The starting design is a 123-residue nanobody, modelled against an Lrp/AsnC ligand binding domain-containing protein from Paracoccaceae. All structures and binding effects here come from computer models, not measurements.

Target: MHCVFVQLRCEPGKTYDVADAIWEREIVSELYSTSGDYDLLMKIYVPDDADIGRFINEKLLDIPGISRSLTTLTFRAF

Starting nanobody: QVQLQESGGGLVQAGGSLRVSCAASGRTISDYLTAWFRQAPGKEREFLAAMAFTGKTKYGDSVRGRFTISRDYAKNSVDLQLDGLRPEDTAVYYCAAVDYVTSELIEGEFDYWGQGTQVTVSS

Structure prediction before any mutation:
Amino acid sequence: MHCVFVQLRCEPGKTYDVADAIWEREIVSELYSTSGDYDLLMKIYVPDDADIGRFINEKLLDIPGISRSLTTLTFRAF
Amino acid sequence: QVQLQESGGGLVQAGGSLRVSCAASGRTISDYLTAWFRQAPGKEREFLAAMAFTGKTKYGDSVRGRFTISRDYAKNSVDLQLDGLRPEDTAVYYCAAVDYVTSELIEGEFDYWGQGTQVTVSS
């Protein structure tokens, strides 16, 4: 399993709807609301044999109300 | 930093109903993902129901249709209505919370726990 972080910018008024849709998809280890340029931060685990970009696209990026995303790969936990 | 205390357990006849309550102090309960679990003697804690801070709910398969989770903002509590009780529902009922949303609705994902309230269902 690879640990991946995804930040999401949501359309105005859509953050809770997006958060609920993410929860329904049952893929999130941790999901937070955040301040700044993005509205949500999520931690997910991707199978080692999966294409990370495809996994994220198929599992989450078709949710209505997402205007922007940023995926951060991790290499090592401290 | 939230503290949780369950209440409302007791003895009830099969087919009866009971309402258990999880009162929070120190913080507002609606800021958390809140869940109810139960543990019968010799068994692992079983997930029953959860409510996200948005109010969206999920239920465990064994209790779907019989148990209902709700929030009471005035009491700062999350309650579980137990209907159609059976002897196999006899357990200690626990309230739990964590300050993020997770798809892993298992004991190890929750940081804050109450002491539990005993529910006993007689034949």
């Amino acid at each position: 399993m690879h640990c991946v972080f995804v930040q999401l910018r949501c359309e105005p008024g859509k953050t809770y709807d997006v958060a609920d849709a993410i929860w329904e998809r049952e893929i999130v280890s941790e999901l937070y609301s955040t301040s700044g340029d993005y509205d949500l931060l999520m931690k997910i685990y991707v199978p080692d044999d999966a294409d990370i970009g495809r996994f994220i696209n198929e599992k989450l990026l078709d949710i209505p109300g997402i205007s922007r995303s940023l995926t951060t790969l991790t290499f090592r936990a401290f | 930093q939230v503290q949780l205390q369950e209440s409302g357990g007791g003895l009830v006849q099969a087919g009866g109903s009971l309402r258990v309550s999880c009162a929070a102090s120190g913080r507002t309960i609606s800021d958390y993902l809140t869940a109810w679990f139960r543990q019968a003697p010799g068994k692992e804690r079983e997930f029953l129901a959860a409510m996200a801070f948005t109010g969206k709910t999920k239920y465990g398969d064994s209790v779907r249709g019989r148990f209902t989770i709700s929030r009471d903002y005035a009491k700062n509590s999350v309650d579980l209505q137990l209907d159609g009780l059976r002897p196999e529902d006899t357990a200690v009922y626990y309230c739990a919370a964590v300050d993020y949303v997770t798809s892993e609705l298992i004991e190890g994902e929750f940081d804050y726990w109450g002491q539990g309230t005993q529910v006993t269902v007689s034949s």

Numbering runs sequentially along each chain, without an antibody scheme. The nanobody's CDR2 lies along the target helix bearing Tyr16, Asp20, Trp23 and Glu24, while CDR3 follows the adjoining loop and strand, from Glu26 to Tyr32. Side chains from all three CDRs gather around the target's Trp23. Each candidate alters the current lead, the best nanobody so far.

## Candidate 1

Q: With p.Glu109Arg, would the binder hold the target more firmly?

A: Yes, in the prediction, and this becomes the current lead. Glu109 in CDR3 only grazes the target's Ser29. Arginine hydrogen-bonds to that serine's side chain and backbone and forms a salt bridge with target Glu30, so a positive charge appears to suit this acidic spot.

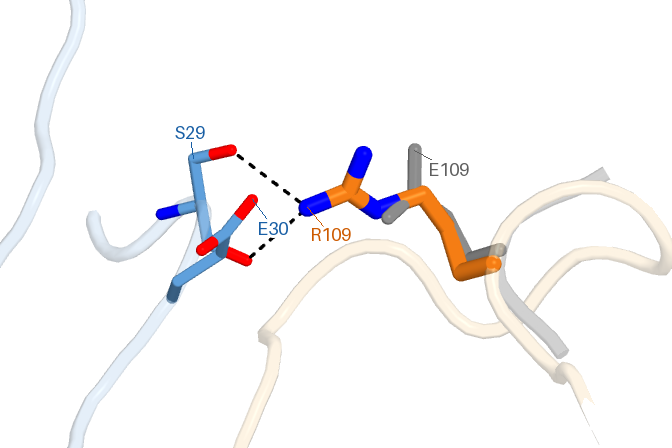
Position 109 in p.Glu109Arg beside target Ser29 and Glu30, with the old side chain gray, the new one orange and target residues blue. The close-ups each come from a single predicted structure, whose polar contacts are dashed; the discussion ignores those that don't recur across predictions.

## Candidate 2

Q: What does p.Ala50Leu do to affinity?

A: It lowers predicted affinity sharply. Ala50 in CDR2 rests against the target's Trp23, and with leucine the model finds no reliable binding arrangement. There is probably too little room for the larger side chain.

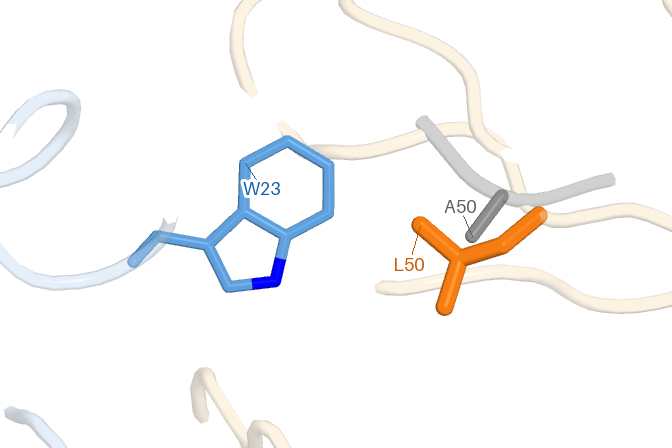
The p.Ala50Leu replacement beside target Trp23.

## Candidate 3

Q: Does p.Lys58Leu damage the interface?

A: Yes, predicted binding suffers badly. Lys58 in CDR2 lies against target Trp23, hydrogen-bonds to its backbone and pairs with target Glu26. Leucine keeps only the packing, and the binder's Leu105 also leaves Trp23. Losing the charged tip is a likely cause.

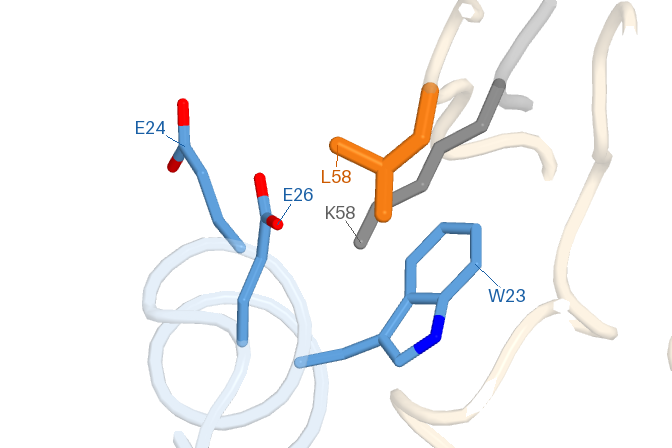
The p.Lys58Leu replacement with target Trp23, Glu24 and Glu26.

## Candidate 4

Q: Could p.Phe53Trp with p.Ser103Asn weaken the interaction?

A: Unlikely; it is predicted to strengthen it, and both enter the current lead. In CDR2, Trp53 meets target Tyr16 as phenylalanine did. In CDR3, Asn103 keeps serine's hydrogen bonds to the backbone of target Ile27 and Val28, and its longer amide also reaches Glu26 and the Trp23 backbone.

The binder's Glu104 gains a bond to target Ser29, while its Lys58 loses the backbone bond to Trp23 and its Leu105 slips off that residue. Neither replacement can be credited separately.

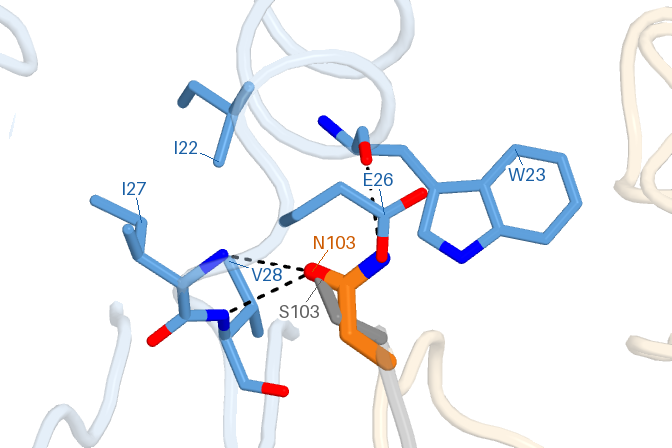
The p.Ser103Asn replacement with target Trp23, Glu26, Ile27 and Val28.

## Candidate 5

Q: What happens to binding with p.Val101His and p.Asn103Lys together?

A: It is predicted to fall steeply. His101 in CDR3 retains valine's contacts with target Trp23 and Leu31. Lys103 keeps its main-chain bond to target Val28 but loses asparagine's side-chain hydrogen bonds, and the binder's Glu104 leaves target Ser29. Those losses may matter, as may a bulkier, polar ring at 101; the pair cannot be untangled.

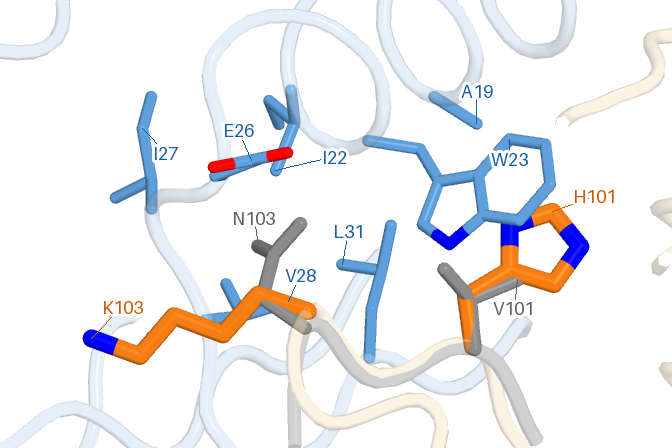
The p.Val101His and p.Asn103Lys replacements with target Trp23, Glu26, Val28 and Leu31.

## Candidate 6

Q: Compared with the current lead, does p.Glu104Asp improve binding?

A: No, predicted binding is on a par, and Glu104 stays. The shorter aspartate gives up the hydrogen bond to target Ser29 and only brushes Val28 and Ser29, suggesting that this CDR3 bond contributes little.

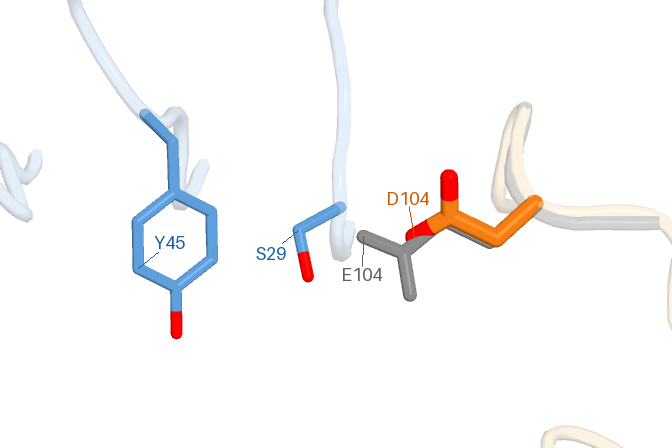
The p.Glu104Asp replacement with target Ser29 and Tyr45.

## Candidate 7

Q: Would p.Thr102Ile give the binder a firmer hold?

A: No, a far looser one is predicted. Thr102 in CDR3 hydrogen-bonds to the backbone of target Ser29, and its own main chain bonds to target Trp23. Isoleucine yields no dependable model of the complex, perhaps because it is larger and lacks the hydroxyl.

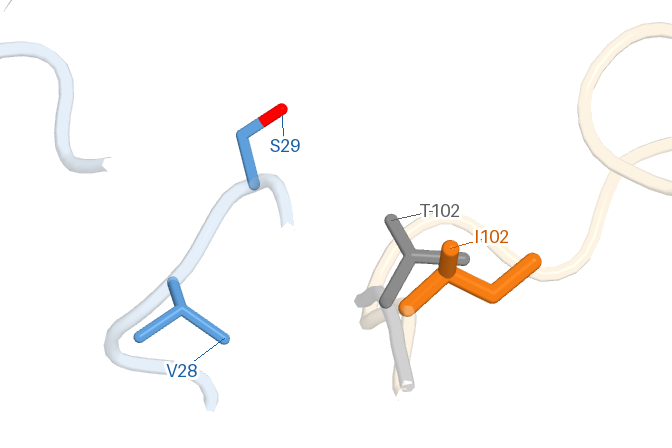
The p.Thr102Ile replacement with target Val28 and Ser29.

## Candidate 8

Q: How does p.Lys58Val affect affinity?

A: It greatly lowers the computed affinity. In the current lead, Lys58 forms salt bridges with target Glu24 and Glu26. Valine, short and uncharged, touches only Trp23. The disturbance seems to spread: the binder's Leu33, Thr54 and Asn103 lose contacts with target Trp23, Tyr16 and Glu26, respectively.

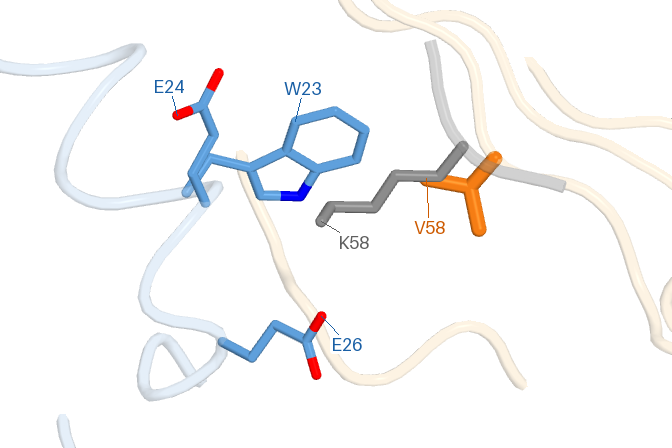
The p.Lys58Val replacement with target Trp23, Glu24 and Glu26.

## Candidate 9

Q: Is p.Lys58Arg harmful to the interface?

A: Yes, predicted binding suffers heavily. Arginine keeps both salt bridges and adds a bond to the target's Trp23 backbone. Yet the same neighbouring contacts vanish as with valine, and the binder's Arg109 comes near the like-charged target Lys43. Charge alone seems insufficient; lysine's slimmer tip may let its neighbours sit better.

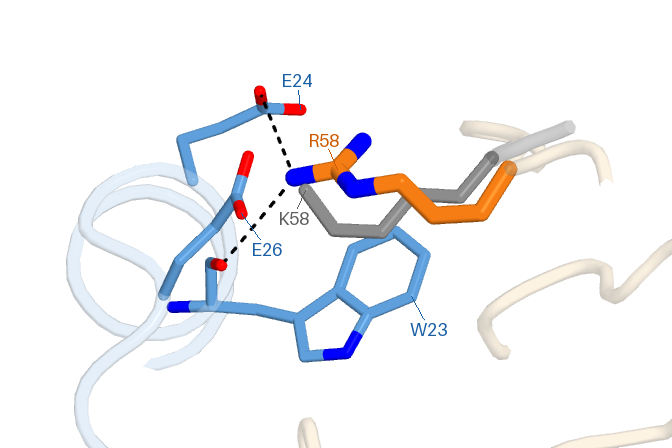
The p.Lys58Arg replacement with target Trp23, Glu24 and Glu26.

## Candidate 10

Q: Could p.Thr102Ser weaken the interaction?

A: Yes, it is predicted to weaken it. Serine preserves the hydrogen bonds to target Trp23 and Ser29, so the contacts do not explain the decline. Threonine's methyl group may steady the loop or fill a small space that isoleucine overfills.

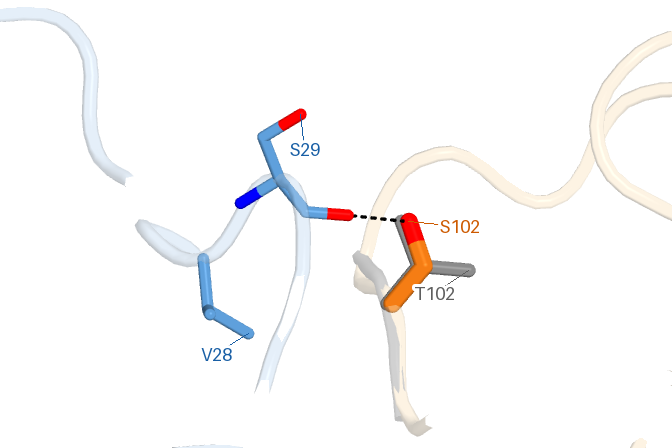
The p.Thr102Ser replacement with target Val28 and Ser29.

## Candidate 11

Q: What happens to binding in the p.Lys58Trp variant?

A: It goes down in the prediction. Tryptophan lies against target Trp23 and Glu26 but forms no salt bridges, and the binder's Asn103 loses its bond to Glu26. The broad ring may compensate partly, since the decline is smaller than with leucine, valine or arginine.

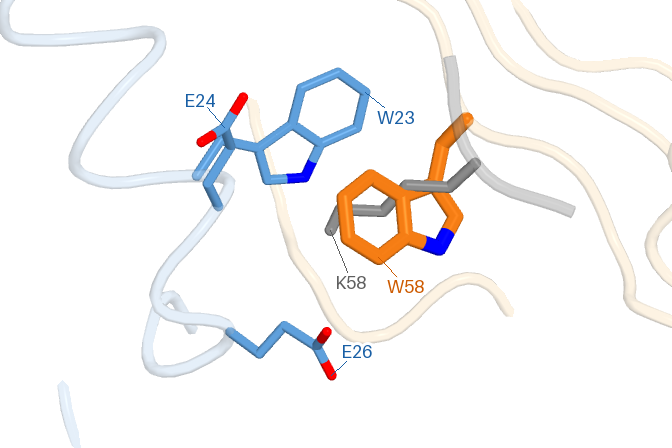
The p.Lys58Trp replacement with target Trp23, Glu24 and Glu26.

## Candidate 12

Q: Does p.Ala50Ile with p.Arg109Asn improve on the current lead?

A: No, computed binding declines drastically, with no trustworthy docked structure. Isoleucine adds bulk where alanine just reaches target Trp23, while asparagine removes the charge that pairs with target Glu30. Crowding would fit the leucine result at 50, but either replacement could contribute.

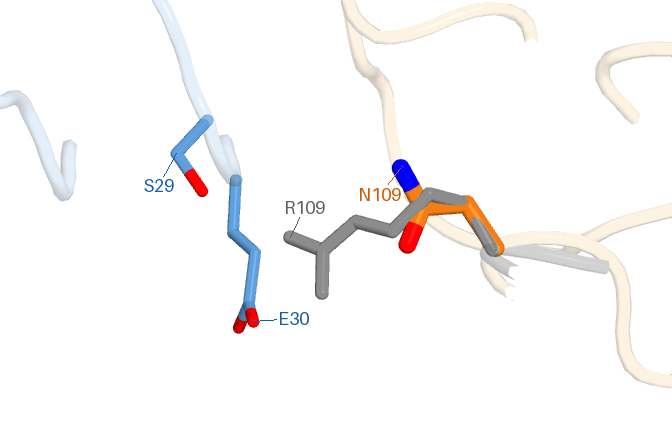
The p.Arg109Asn replacement with target Ser29 and Glu30.

## Candidate 13

Q: With p.Leu33His and p.Val101Thr, would the binder grip more firmly?

A: No, much less firmly by prediction, and the model cannot place it with confidence. Leu33 in CDR1 and Val101 both contact target Trp23, and Val101 also meets target Leu31. Making both polar plausibly spoils this hydrophobic cluster, though their separate effects are unknown.

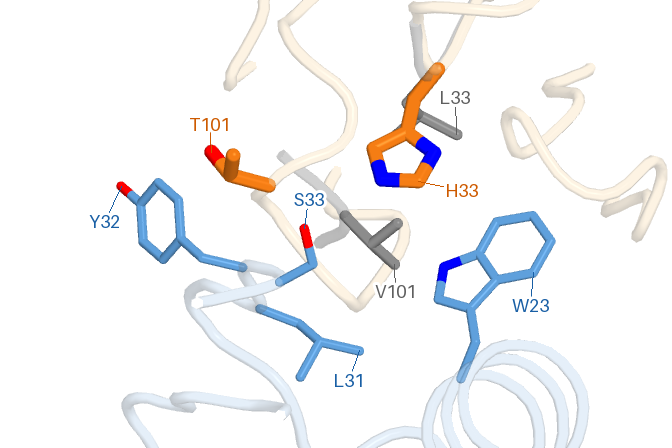
The p.Leu33His and p.Val101Thr replacements, overlaid on the earlier design's pose, with target Trp23 and Leu31.

## Candidate 14

Q: What does p.Tyr100Asn do to affinity?

A: It lowers predicted affinity markedly, leaving the binding arrangement uncertain. Tyr100 in CDR3 lies across Glu30 and Tyr32 on the target strand. The small, polar asparagine probably cannot cover the same surface as an aromatic ring.

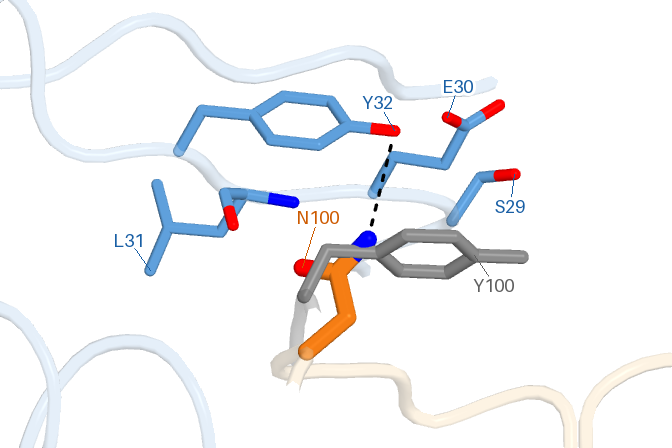
The p.Tyr100Asn replacement with target Glu30 and Tyr32.

## Candidate 15

Q: Does p.Arg109Glu damage the interface?

A: Yes, binding is expected to suffer. Restoring the original glutamate removes the bonds to target Ser29 and turns the salt bridge with target Glu30 into a meeting of like charges. The binder's Glu104 also leaves Ser29. This supports the reading of the first candidate.

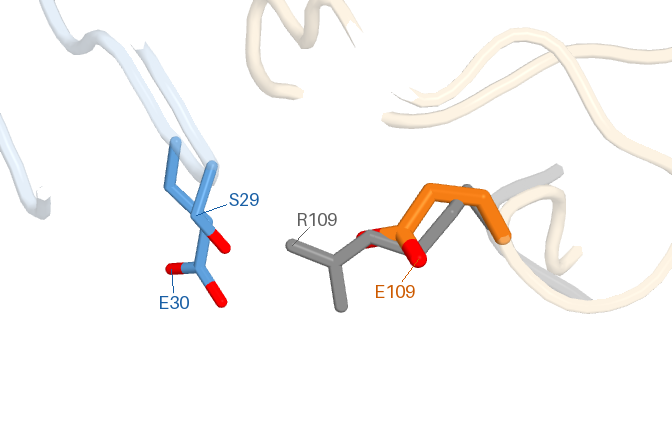
The p.Arg109Glu replacement with target Ser29 and Glu30.

## Candidate 16

Q: Could p.Lys58Ile with p.Asn103Asp weaken the interaction?

A: Yes, severely in the prediction, and no convincing complex emerges. Isoleucine cannot form lysine's salt bridges. Aspartate cannot donate asparagine's side-chain hydrogen bonds, and would bring negative charge near target Glu26. Both are plausible causes, and neither is tested alone.

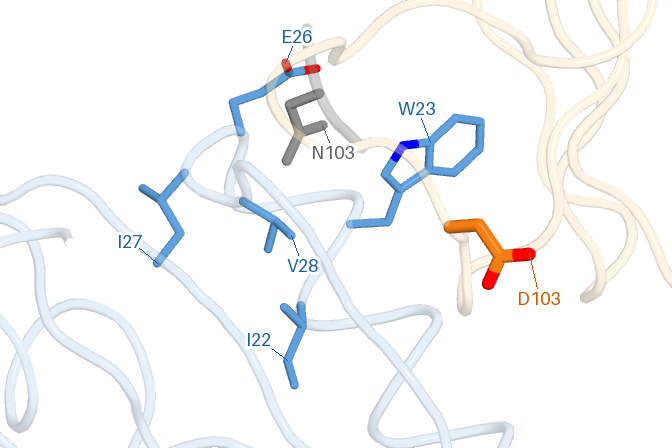
The p.Asn103Asp replacement, overlaid on the earlier design's pose, with target Trp23, Glu26, Ile27 and Val28.

## Candidate 17

Q: What happens to binding in the p.Ala52Met variant?

A: It is predicted to rise, making this the current lead. Methionine in CDR2 keeps alanine's contact with target Trp23 and extends to Ala19, probably filling spare space along the helix. The binder's Trp53 gains contact with target Ser33, and its Leu105 returns to Trp23. These gains apparently outweigh the lost packing of binder Thr54 on target Asp20 and the departure of binder Glu104 from target Ser29.

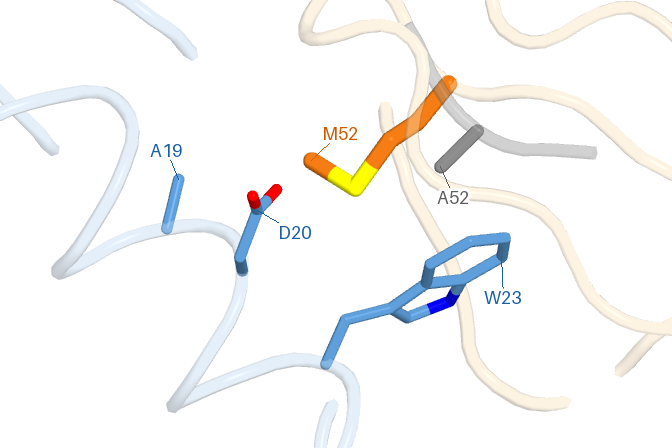
The p.Ala52Met replacement with target Ala19, Asp20 and Trp23.

## The resulting design

The best design overall is candidate 17, carrying p.Ala52Met, p.Phe53Trp, p.Ser103Asn and p.Glu109Arg. Its interface is modelled with confidence, and its predicted binding is far better than at the start.

Final nanobody: QVQLQESGGGLVQAGGSLRVSCAASGRTISDYLTAWFRQAPGKEREFLAAMMWTGKTKYGDSVRGRFTISRDYAKNSVDLQLDGLRPEDTAVYYCAAVDYVTNELIEGRFDYWGQGTQVTVSS

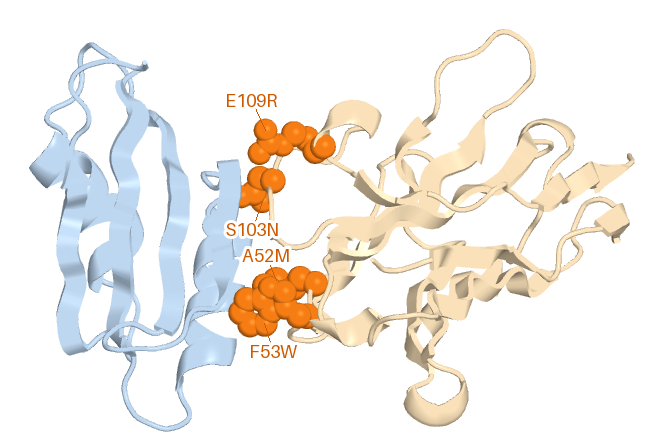
The whole final complex, with the target pale blue, the binder pale orange and the side chains at 52, 53, 103 and 109 as orange spheres.

## What the predictions favor

The predictions favor a close hydrophobic fit around the target's Trp23, supplied by binder Leu33, Ala50, Met52, Val101 and Leu105. Position 52 accepts a long, flexible side chain, whereas 50 appears to need a small one. Aromatic rings cover the flanks: binder Trp53 meets target Tyr16, Ala19, Ser33 and Leu40, and binder Tyr100 meets target Glu30 and Tyr32.

Along the target's loop and strand, the models favor hydrogen bonds to exposed backbone from binder Thr102 and Asn103, alongside Val101's main-chain bond to target Leu31. The target's acidic residues suit positive partners: binder Lys56 for Glu24, Lys58 for Glu26 and Arg109 for Glu30. Position 104 tolerates either acid.

The predictions argue against bulk at 50, a small polar residue at 100, negative charge at 109 and, more tentatively, making 33 and 101 polar together. Lys58 and Thr102 are best kept, since even their closest chemical relatives lower predicted binding.